An antibody against this site on the energy transducer TonB from Capnocytophaga had to deal with oil and charge side by side. Aromatic and aliphatic groups lay among lysines, an arginine and several acids, spread over a helix, some strands and a loop, so covering the greasy parts meant accommodating their charged neighbors too.

The target sequence: MKKYILILLTLLFVGFSYAQTEDKKEKTLEELIPPQFKECENINIPENKRFVCFKERLDKHVRDTFKYPEKAIKKKIVGRVDITFCINTDGTITTISVKAPHKLLENEAKRIIESLPTLIPAKDKDGKPTEVAITYPINFYLL

The starting Fv, heavy and light variable domains: VH: QVQLQQSGTELVMPGASVKMSCKASGYIFTFYNIHWVKQRPGQGLEWIGSIFPDDFFVSHNEKFKGKATLTVDESSSTAYMQLSSLTSEDSAVYFCSRTSFFQPFMSYWGQGTSVTVSS VL: DIVLTQSPAILSVSPGERVSFSCRASQNIKFFLHWYQQRTNESPRLIIKYIDKLVSGIPSRFSGSGSGTDFTLSINSVESEDIADYYCQQSLESPYTFGGGTKLELK

Structure prediction before any mutation:
């Protein structure tokens, strides 16, 4: 029986919490055109739908790429990894910081994130590509 | 317009618990992190933790793990912090603030909730 | 935890003077350094993000500089409305941390 089936099921619940809202132009201190997956590029609809597309693709990438390290399974190493990564001005991904309970989980989280495809970079208010950083949690559970 | 409206002043006894609220409006609640920050009288700012309402993921400052419990109610666009086993060290103003998913700086702040623990 | 050390604790200046606030990090925090202003009995307000990016609506007399571990907030001509406490904050990693603050007051 697969010890990592529960992990896959946990990741599959992404997206059910979104409520439909009318598009509103938000005056924000962030003043950012967010980064996007190429699959989300042509969504010219409310900001909320662009974010939903991005978050779903990110979650899907993590889910589809995830492999519980065999040594961690044998040693029953579990926990949450918080990984901070930068989406560079050219859309490439750089790992900035990883907070993990164990090196084996740290290494897997890095592998997952660094295998992201090149993204459409964020842009500032002037349309100039700009760096952004995301902190993403990855949970490692065993059955 | 983005707003974070916090609940009112709390006067509580040592050993009790208190639960304060931070009601968000003017934006899509589930797309942004809510942070909690402590400020004792005449002192600086101390980060307690954050919660992402989309997936309920919580980060805690280790100092506050077990002291502070962070939750959200999506239907009311409200974040909550419960402080347990209160002592005089917990007397402070507690702020909520918001960060973007893409930008980890605190652009918007609530007005603060004052907690006074008296014997 | 990343420690941010602000100095001096108090800056006393006359209106129109240039003032600088120092923030030093215990390790390289790259560009993840932000500045907040807090007036008496108010919430903190973000004024500078990512070392040197002035937030919309903040007067141009405010500026930020530095890199890595040493950061500076400057006001090139202090006005009475600038009387406040100023905090630096890092967002490179959890737990987020603030400096101890610098109080700006008028002579």
């Amino acid at each position: 029986m697969k010890k990592y089936i529960l992990i896959l099921l946990t990741l599959l619940f992404v997206g059910f919490s979104y409520a439909q809202t009318e598009d509103k132009k938000e005056k924000t201190l962030e003043e950012l055109i967010p980064p996007q997956f190429k699959e989300c590029e042509n969504i010219n609809i409310p900001e909320n739908k662009r974010f939903v597309c991005f978050k779903e693709r990110l979650d899907k990438h993590v889910r589809d790429t995830f492999k519980y390290p065999e040594k961690a399974i044998k040693k029953k190493i579990v926990g949450r990894v918080d990984i901070t990564f930068c989406i560079n001005t050219d859309g490439t991904i750089t790992t900035i910081s990883v907070k993990a309970p164990h090196k084996l989980l740290e290494n897997e989280a890095k592998r997952i994130i660094e295998s992201l495809p090149t993204l459409i970079p964020a842009k500032d208010k002037d349309g100039k590509p700009t760096e952004v950083a995301i902190t993403y949690p990855i949970n490692f559970y065993l059955l | 317009q983005v707003q974070l409206q916090q609940s009112g002043t709390e006067l509580v006894m040592p050993g009790a618990s208190v639960k304060m609220s931070c009601k968000a409006s003017g934006y899509i609640f589930t797309f942004y992190n809510i942070h909690w920050v402590k400020q004792r009288p005449g002192q600086g700012l101390e980060w307690i933790g954050s919660i992402f309402p989309d997936d309920f993921f919580v980060s805690h400052n280790e100092k506050f793990k077990g002291k502070a419990t962070l939750t959200v109610d999506e239907s009311s666009s409200t974040a909550y912090m419960q402080l347990s086993s209160l002592t005089s060290e917990d007397s402070a103003v507690y702020f909520c603030s918001r960060t973007s998913f893409f930008q980890p700086f605190m652009s918007y702040w609530g007005q603060g909730t004052s907690v006074t623990v008296s014997s | 935890d990343i420690v941010l050390t602000q100095s001096p604790a108090i800056l006393s200046v006359s209106p129109g003077e240039r003032v600088s606030f120092s923030c030093r990090a215990s390790q390289n925090i790259k560009f993840f350094l932000h500045w907040y202003q807090q007036r008496t009995n108010e919430s903190p307000r973000l004024i500078i993000k990512y070392i040197d990016k002035l937030v919309s609506g903040i007067p141009s007399r405010f500026s930020g500089s530095g890199s890595g571990t040493d950061f500076t907030l400057s006001i090139n001509s202090v006005e009475s409305e600038d009387i406040a406490d100023y905090y630096c904050q890092q967002s490179l990693e959890s737990p987020y941390t603030f400096g101890g603050g610098t109080k700006l007051e008028l002579k």

Residues are numbered sequentially along each chain, not by an antibody scheme. All structures and effects here came from a structural model, so they are plausible predictions that no experiment has verified.

In the starting baseline, heavy-chain Phe101 and Phe102 of CDR-H3 lay against target Phe51, Phe54 and Ile134. CDR-H2 reached target Lys55 and Arg80, the light chain met the strand around target Ile96, and both chains touched the loop around target Leu29.

The first design combined heavy-chain D54Q/S59T with light-chain L92F, and predicted affinity was about the same. In CDR-H2, Gln54 replaced a salt bridge to target Lys55 with a hydrogen bond, while Thr59 kept serine's bond to target Arg80. In CDR-L3, Phe92 still touched target Ile96 and added packing and a backbone hydrogen bond with Ser97. The pose shifted, and heavy-chain Arg98 lost its salt bridge to target Glu26. Gains and losses may have cancelled, and the baseline stayed.

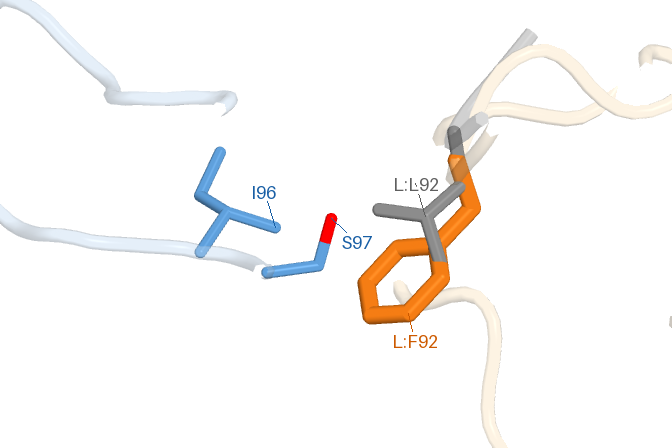
Light-chain L92F beside target Ile96 and Ser97, with the old side chain gray, the new one orange and target residues blue. Here and below, any dashes link polar atoms that lie close in one sampled model; the text follows the consensus of the predictions, so the two can differ.

Heavy-chain P104L, in CDR-H3, was predicted to bind better. The proline had made no steady contact, whereas leucine packed against target Ala133 on a strand. The pose moved, bringing light-chain Phe31 onto target Cys86 and light-chain Phe32 onto target Thr84, although the bridge from heavy-chain Arg98 to target Glu26 again broke. Leucine probably supplied nonpolar reach, and removing proline's backbone constraint may have let the loop settle. This became the baseline.

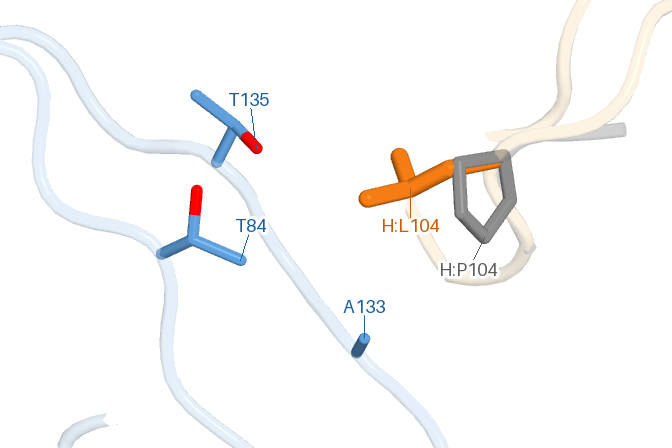
Heavy-chain P104L with target Thr84, Ala133 and Thr135.

With heavy-chain D54Y in CDR-H2, predicted affinity was higher. The aspartate had paired with target Lys55 but also sat near the like charge of target Asp59. Tyrosine gave up the salt bridge, lay against target Phe51 and Lys55, and hydrogen-bonded to Glu56. Glutamine had also removed the charge, without a net gain in its combination, so the ring's packing on the helix was the likelier benefit. The swap was carried forward.

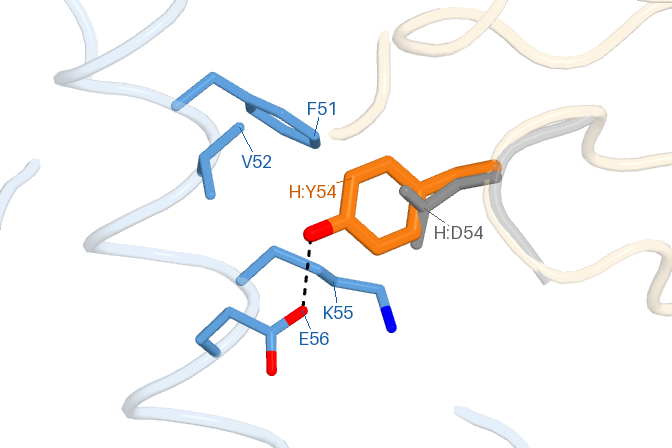
Heavy-chain D54Y with target Phe51, Val52, Lys55 and Glu56.

Heavy-chain F31N/F57D together with light-chain Y96W was expected to enhance affinity. In CDR-H1, Phe31 had covered target Asn48, Phe51 and Val52, and asparagine retained only Phe51. In CDR-H2, Asp57 turned a ring's packing on target Arg80 into a salt bridge while staying against Pro137. Light-chain Tyr96 in CDR-L3 had grazed target Thr135, and tryptophan found no steady partner. Heavy-chain Tyr54 and Ser59 lost their hydrogen bonds to target Glu56 and Arg80, respectively. The new charge pair was an attractive explanation, but no swap was tested alone, and all three entered the baseline.

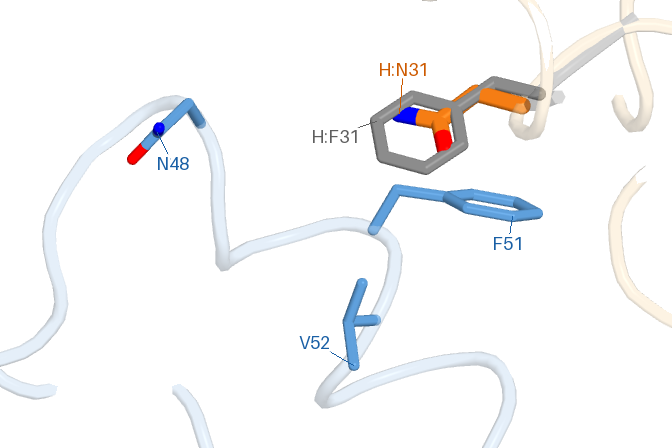
Heavy-chain F31N with target Asn48, Phe51 and Val52.

Next came heavy-chain L104W with light-chain E93T/P95Y, which was predicted to destabilize the complex. Trp104 lay on target Ile134 and Thr135 instead of Ala133. In CDR-L3, Thr93 lost glutamate's hydrogen bond to target Ser97, and Tyr95 made no steady contact where proline had brushed target Lys99. Heavy-chain Ser59 and light-chain Ser94 gained hydrogen bonds, but backbone bonds from heavy-chain Val58 to target Arg80 and from heavy-chain Phe102 to target Ala133 disappeared. Heavy-chain Phe101 also left target Leu58. The bulky indole may have displaced CDR-H3, though the light-chain swaps could equally have been responsible. None was kept.

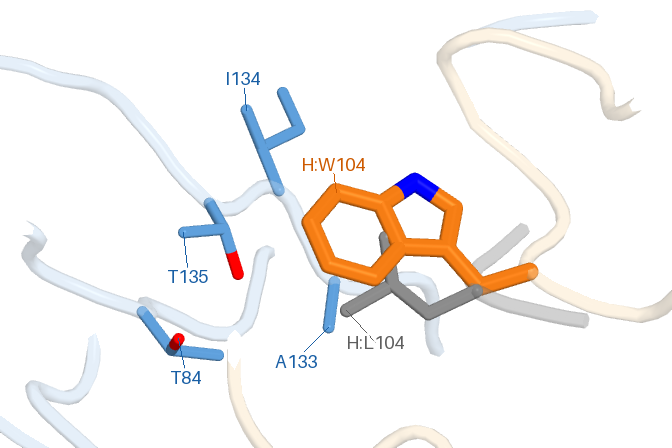
Heavy-chain L104W with target Thr84, Ala133, Ile134 and Thr135.

Heavy-chain F102V/S107K/Y108R, all in CDR-H3, left predicted affinity essentially unchanged. Val102 gave up target Pro34, Phe51 and Phe54, but kept Pro35, Ile134 and the backbone bond to Ala133, and added Val132. Lys107 lost serine's contacts with target Leu29 and Glu30. Arg108 exchanged tyrosine's hold on the target loop for a salt bridge to Glu30. A smaller hydrophobe at 102 thus seemed tolerable in this company, perhaps because the backbone pairing survived. The baseline was retained.

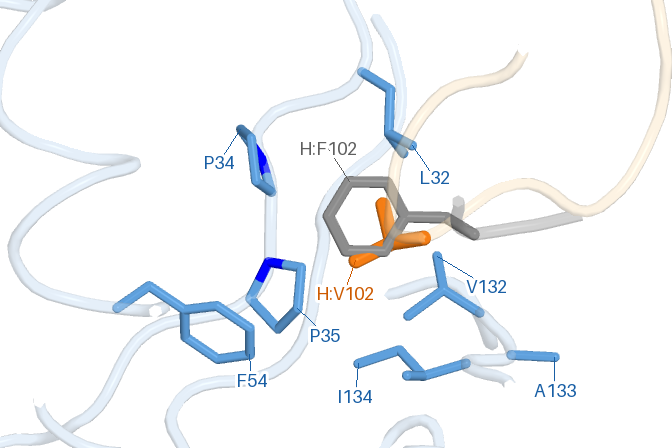
Heavy-chain F102V with target Pro34, Pro35, Phe54, Val132, Ala133 and Ile134.

On its own, heavy-chain Y108R was predicted to bind about as well as the baseline. Tyrosine had packed on target Thr28 and Leu29 and hydrogen-bonded to the backbone of Lys27 and Leu29. Arginine bridged to target Glu30 instead, while heavy-chain Gln103 lost contact with that glutamate. The exchange brought no evident profit, and it was not adopted.

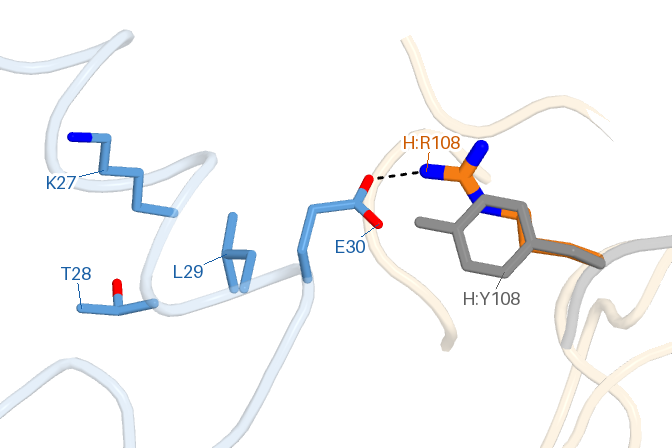
Heavy-chain Y108R with target Lys27, Thr28, Leu29 and Glu30.

Predicted affinity was lower for heavy-chain F101S. This CDR-H3 ring had nestled among target Phe51, Phe54, Lys55, Leu58 and Ile134, whereas serine merely skimmed Glu30 and Leu32. The losses spread: heavy-chain Phe102 lost its backbone bond to target Ala133, and heavy-chain Gln103 and Tyr108 lost packing on the target loop. A small polar group could hardly fill that hydrophobic space, and the ring probably also held CDR-H3 in position. Phenylalanine stayed.

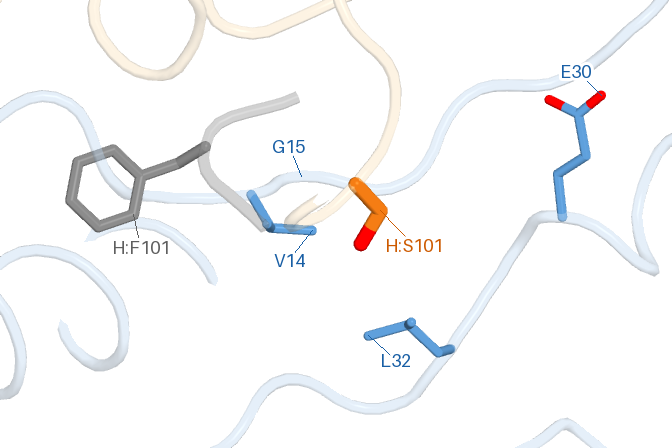
Heavy-chain F101S, with the old binder laid onto the new pose, and target Val14, Gly15, Glu30 and Leu32.

Heavy-chain S59D in CDR-H2 was expected to have little effect on affinity. Serine had only brushed target Arg80 and Asp82. Aspartate formed no bridge to the arginine and sat near the like charge of Asp82. That repulsion apparently cost little, possibly because water could screen it, and the baseline stood.

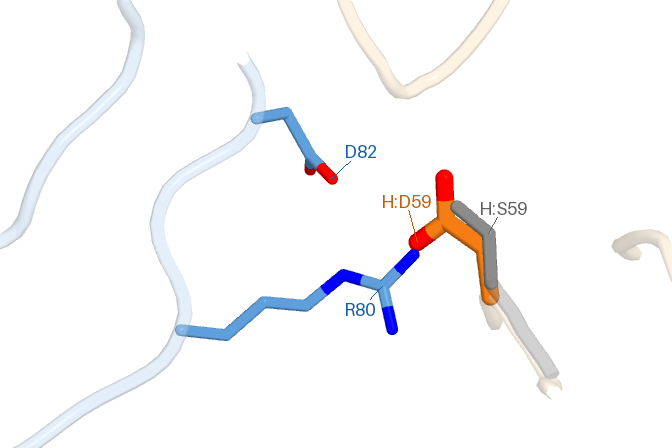
Heavy-chain S59D with target Arg80 and Asp82.

Heavy-chain S107D was predicted neither to stabilize nor to destabilize the complex appreciably. The CDR-H3 serine had touched target Leu29 and hydrogen-bonded to Glu30, while aspartate, a poor partner for another acid, made no steady contact. Heavy-chain Gln103 and Tyr108 and light-chain Lys49 also lost contacts with that loop, suggesting that these contributed little. The swap was set aside.

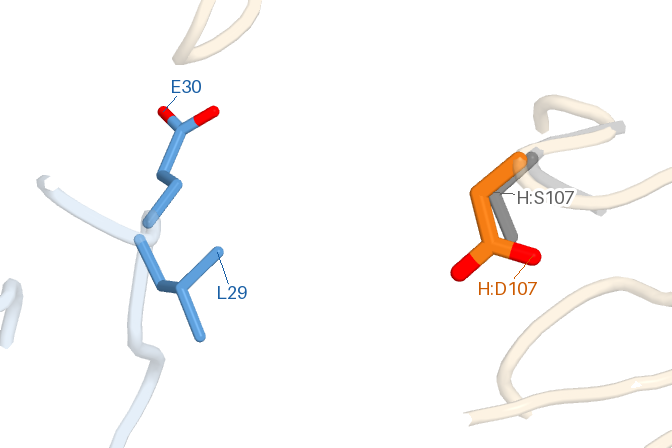
Heavy-chain S107D with target Leu29 and Glu30.

For heavy-chain Y108L, predicted affinity again held level. Leucine replaced none of tyrosine's packing or hydrogen bonds along target Lys27 to Leu29, and light-chain Lys49 lost its bond to the Leu29 backbone. With arginine also tolerated, this position appeared to matter less than its contacts implied. Tyrosine remained.

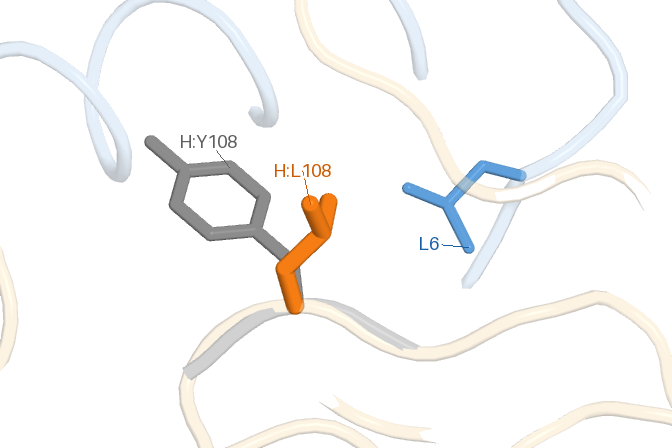
Heavy-chain Y108L, with the old binder laid onto the new pose, and target Leu6.

The heavy-chain I28F design was predicted to bind much like the baseline. Isoleucine and phenylalanine both rested on target Asn48 from CDR-H1. The larger ring found no additional partner beside this polar residue, and was not kept.

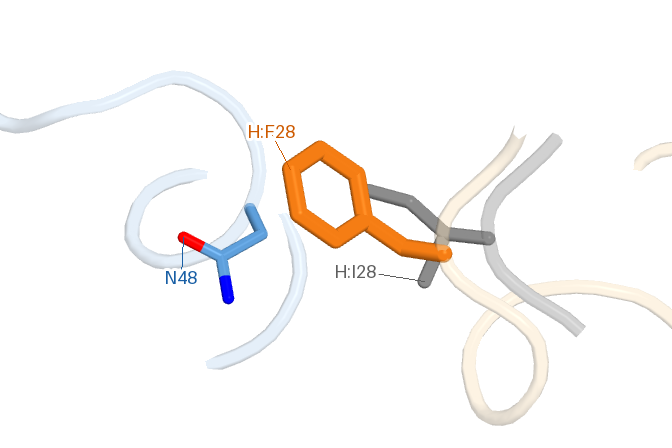
Heavy-chain I28F with target Asn48.

Heavy-chain S59N made no clear difference to predicted affinity. Where serine had hardly touched, asparagine packed on target Arg80 and hydrogen-bonded to Asp82. The amide suited these neighbors better on paper than aspartate had, but such bonds often just replace bonds to water. The baseline did not change.

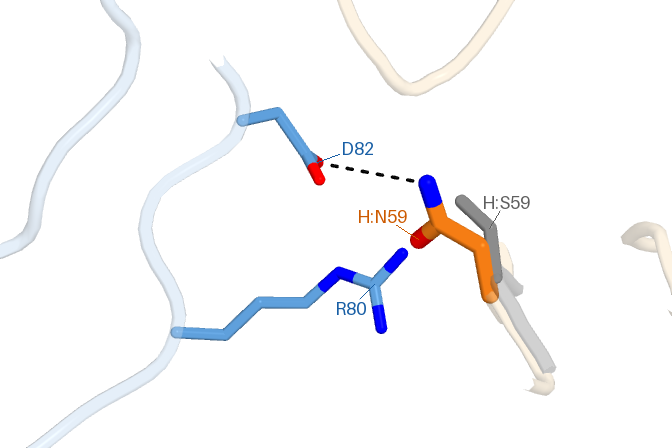
Heavy-chain S59N with target Arg80 and Asp82.

Heavy-chain N31F/F52Y/R98Q was expected to leave affinity roughly where it was. The restored Phe31 extended from target Phe51 to Thr28, Asn48 and Val52. In CDR-H2, Tyr52 kept target Lys55 but lost Phe51, and in CDR-H3, Gln98 gave up the salt bridge to target Glu30. Heavy-chain Val2, Tyr27 and Ile28 gained contacts around target Lys25 and Leu29, while heavy-chain Phe102 lost its backbone bond and Gln103 its packing. These changes may have offset each other, and the swaps were dropped.

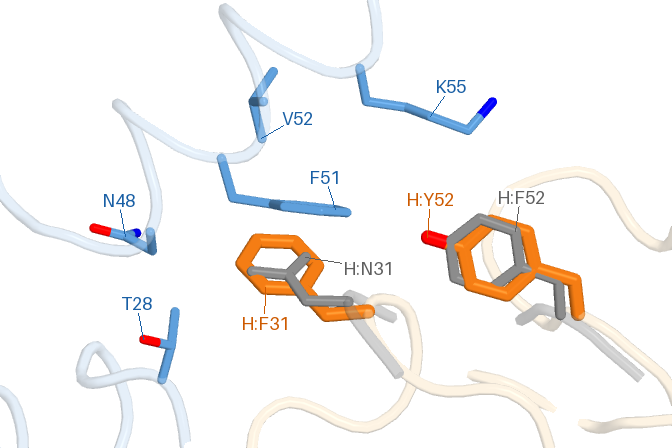
Heavy-chain N31F/F52Y with target Thr28, Asn48, Phe51, Val52 and Lys55.

The best design overall therefore carried heavy-chain F31N/D54Y/F57D/P104L and light-chain Y96W. It was predicted to bind far better than the start, with a confidently modelled interface.

Its sequence: VH: QVQLQQSGTELVMPGASVKMSCKASGYIFTNYNIHWVKQRPGQGLEWIGSIFPYDFDVSHNEKFKGKATLTVDESSSTAYMQLSSLTSEDSAVYFCSRTSFFQLFMSYWGQGTSVTVSS VL: DIVLTQSPAILSVSPGERVSFSCRASQNIKFFLHWYQQRTNESPRLIIKYIDKLVSGIPSRFSGSGSGTDFTLSINSVESEDIADYYCQQSLESPWTFGGGTKLELK

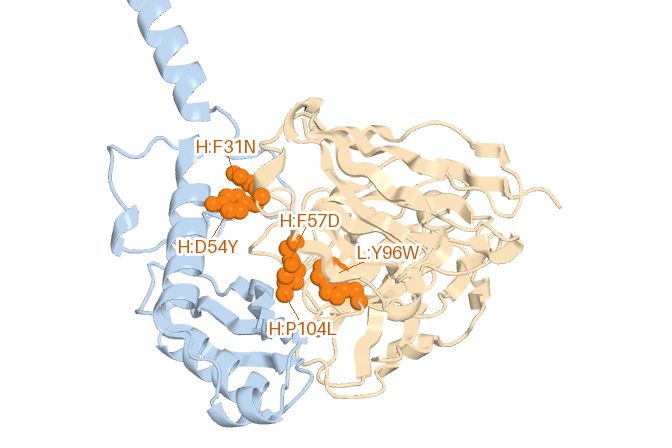
The final complex, with the target pale blue, the binder pale orange and side chains that differ from the start as orange spheres.

Taken together, the predictions favored hydrophobic coverage of the target's helix and nearby strand. The best-supported choices were heavy-chain Phe101 among target Phe51, Phe54, Leu58 and Ile134, an aromatic ring at heavy-chain 54 over target Phe51 and Lys55, and leucine at heavy-chain 104 against target Ala133. An acid at heavy-chain 57 facing target Arg80 was favored only as part of a combination. Both designs with lower predicted affinity had lost the backbone bond from heavy-chain 102 to target Ala133, but so had one neutral design, so it looked useful rather than essential.

The clearest thing to avoid was a small polar residue at heavy-chain 101, followed by tryptophan at heavy-chain 104 combined with light-chain E93T/P95Y. Heavy-chain 28, 59, 107 and 108 tolerated the swaps tried, and neither extra polar bonds nor extra bulk at those positions raised predicted affinity.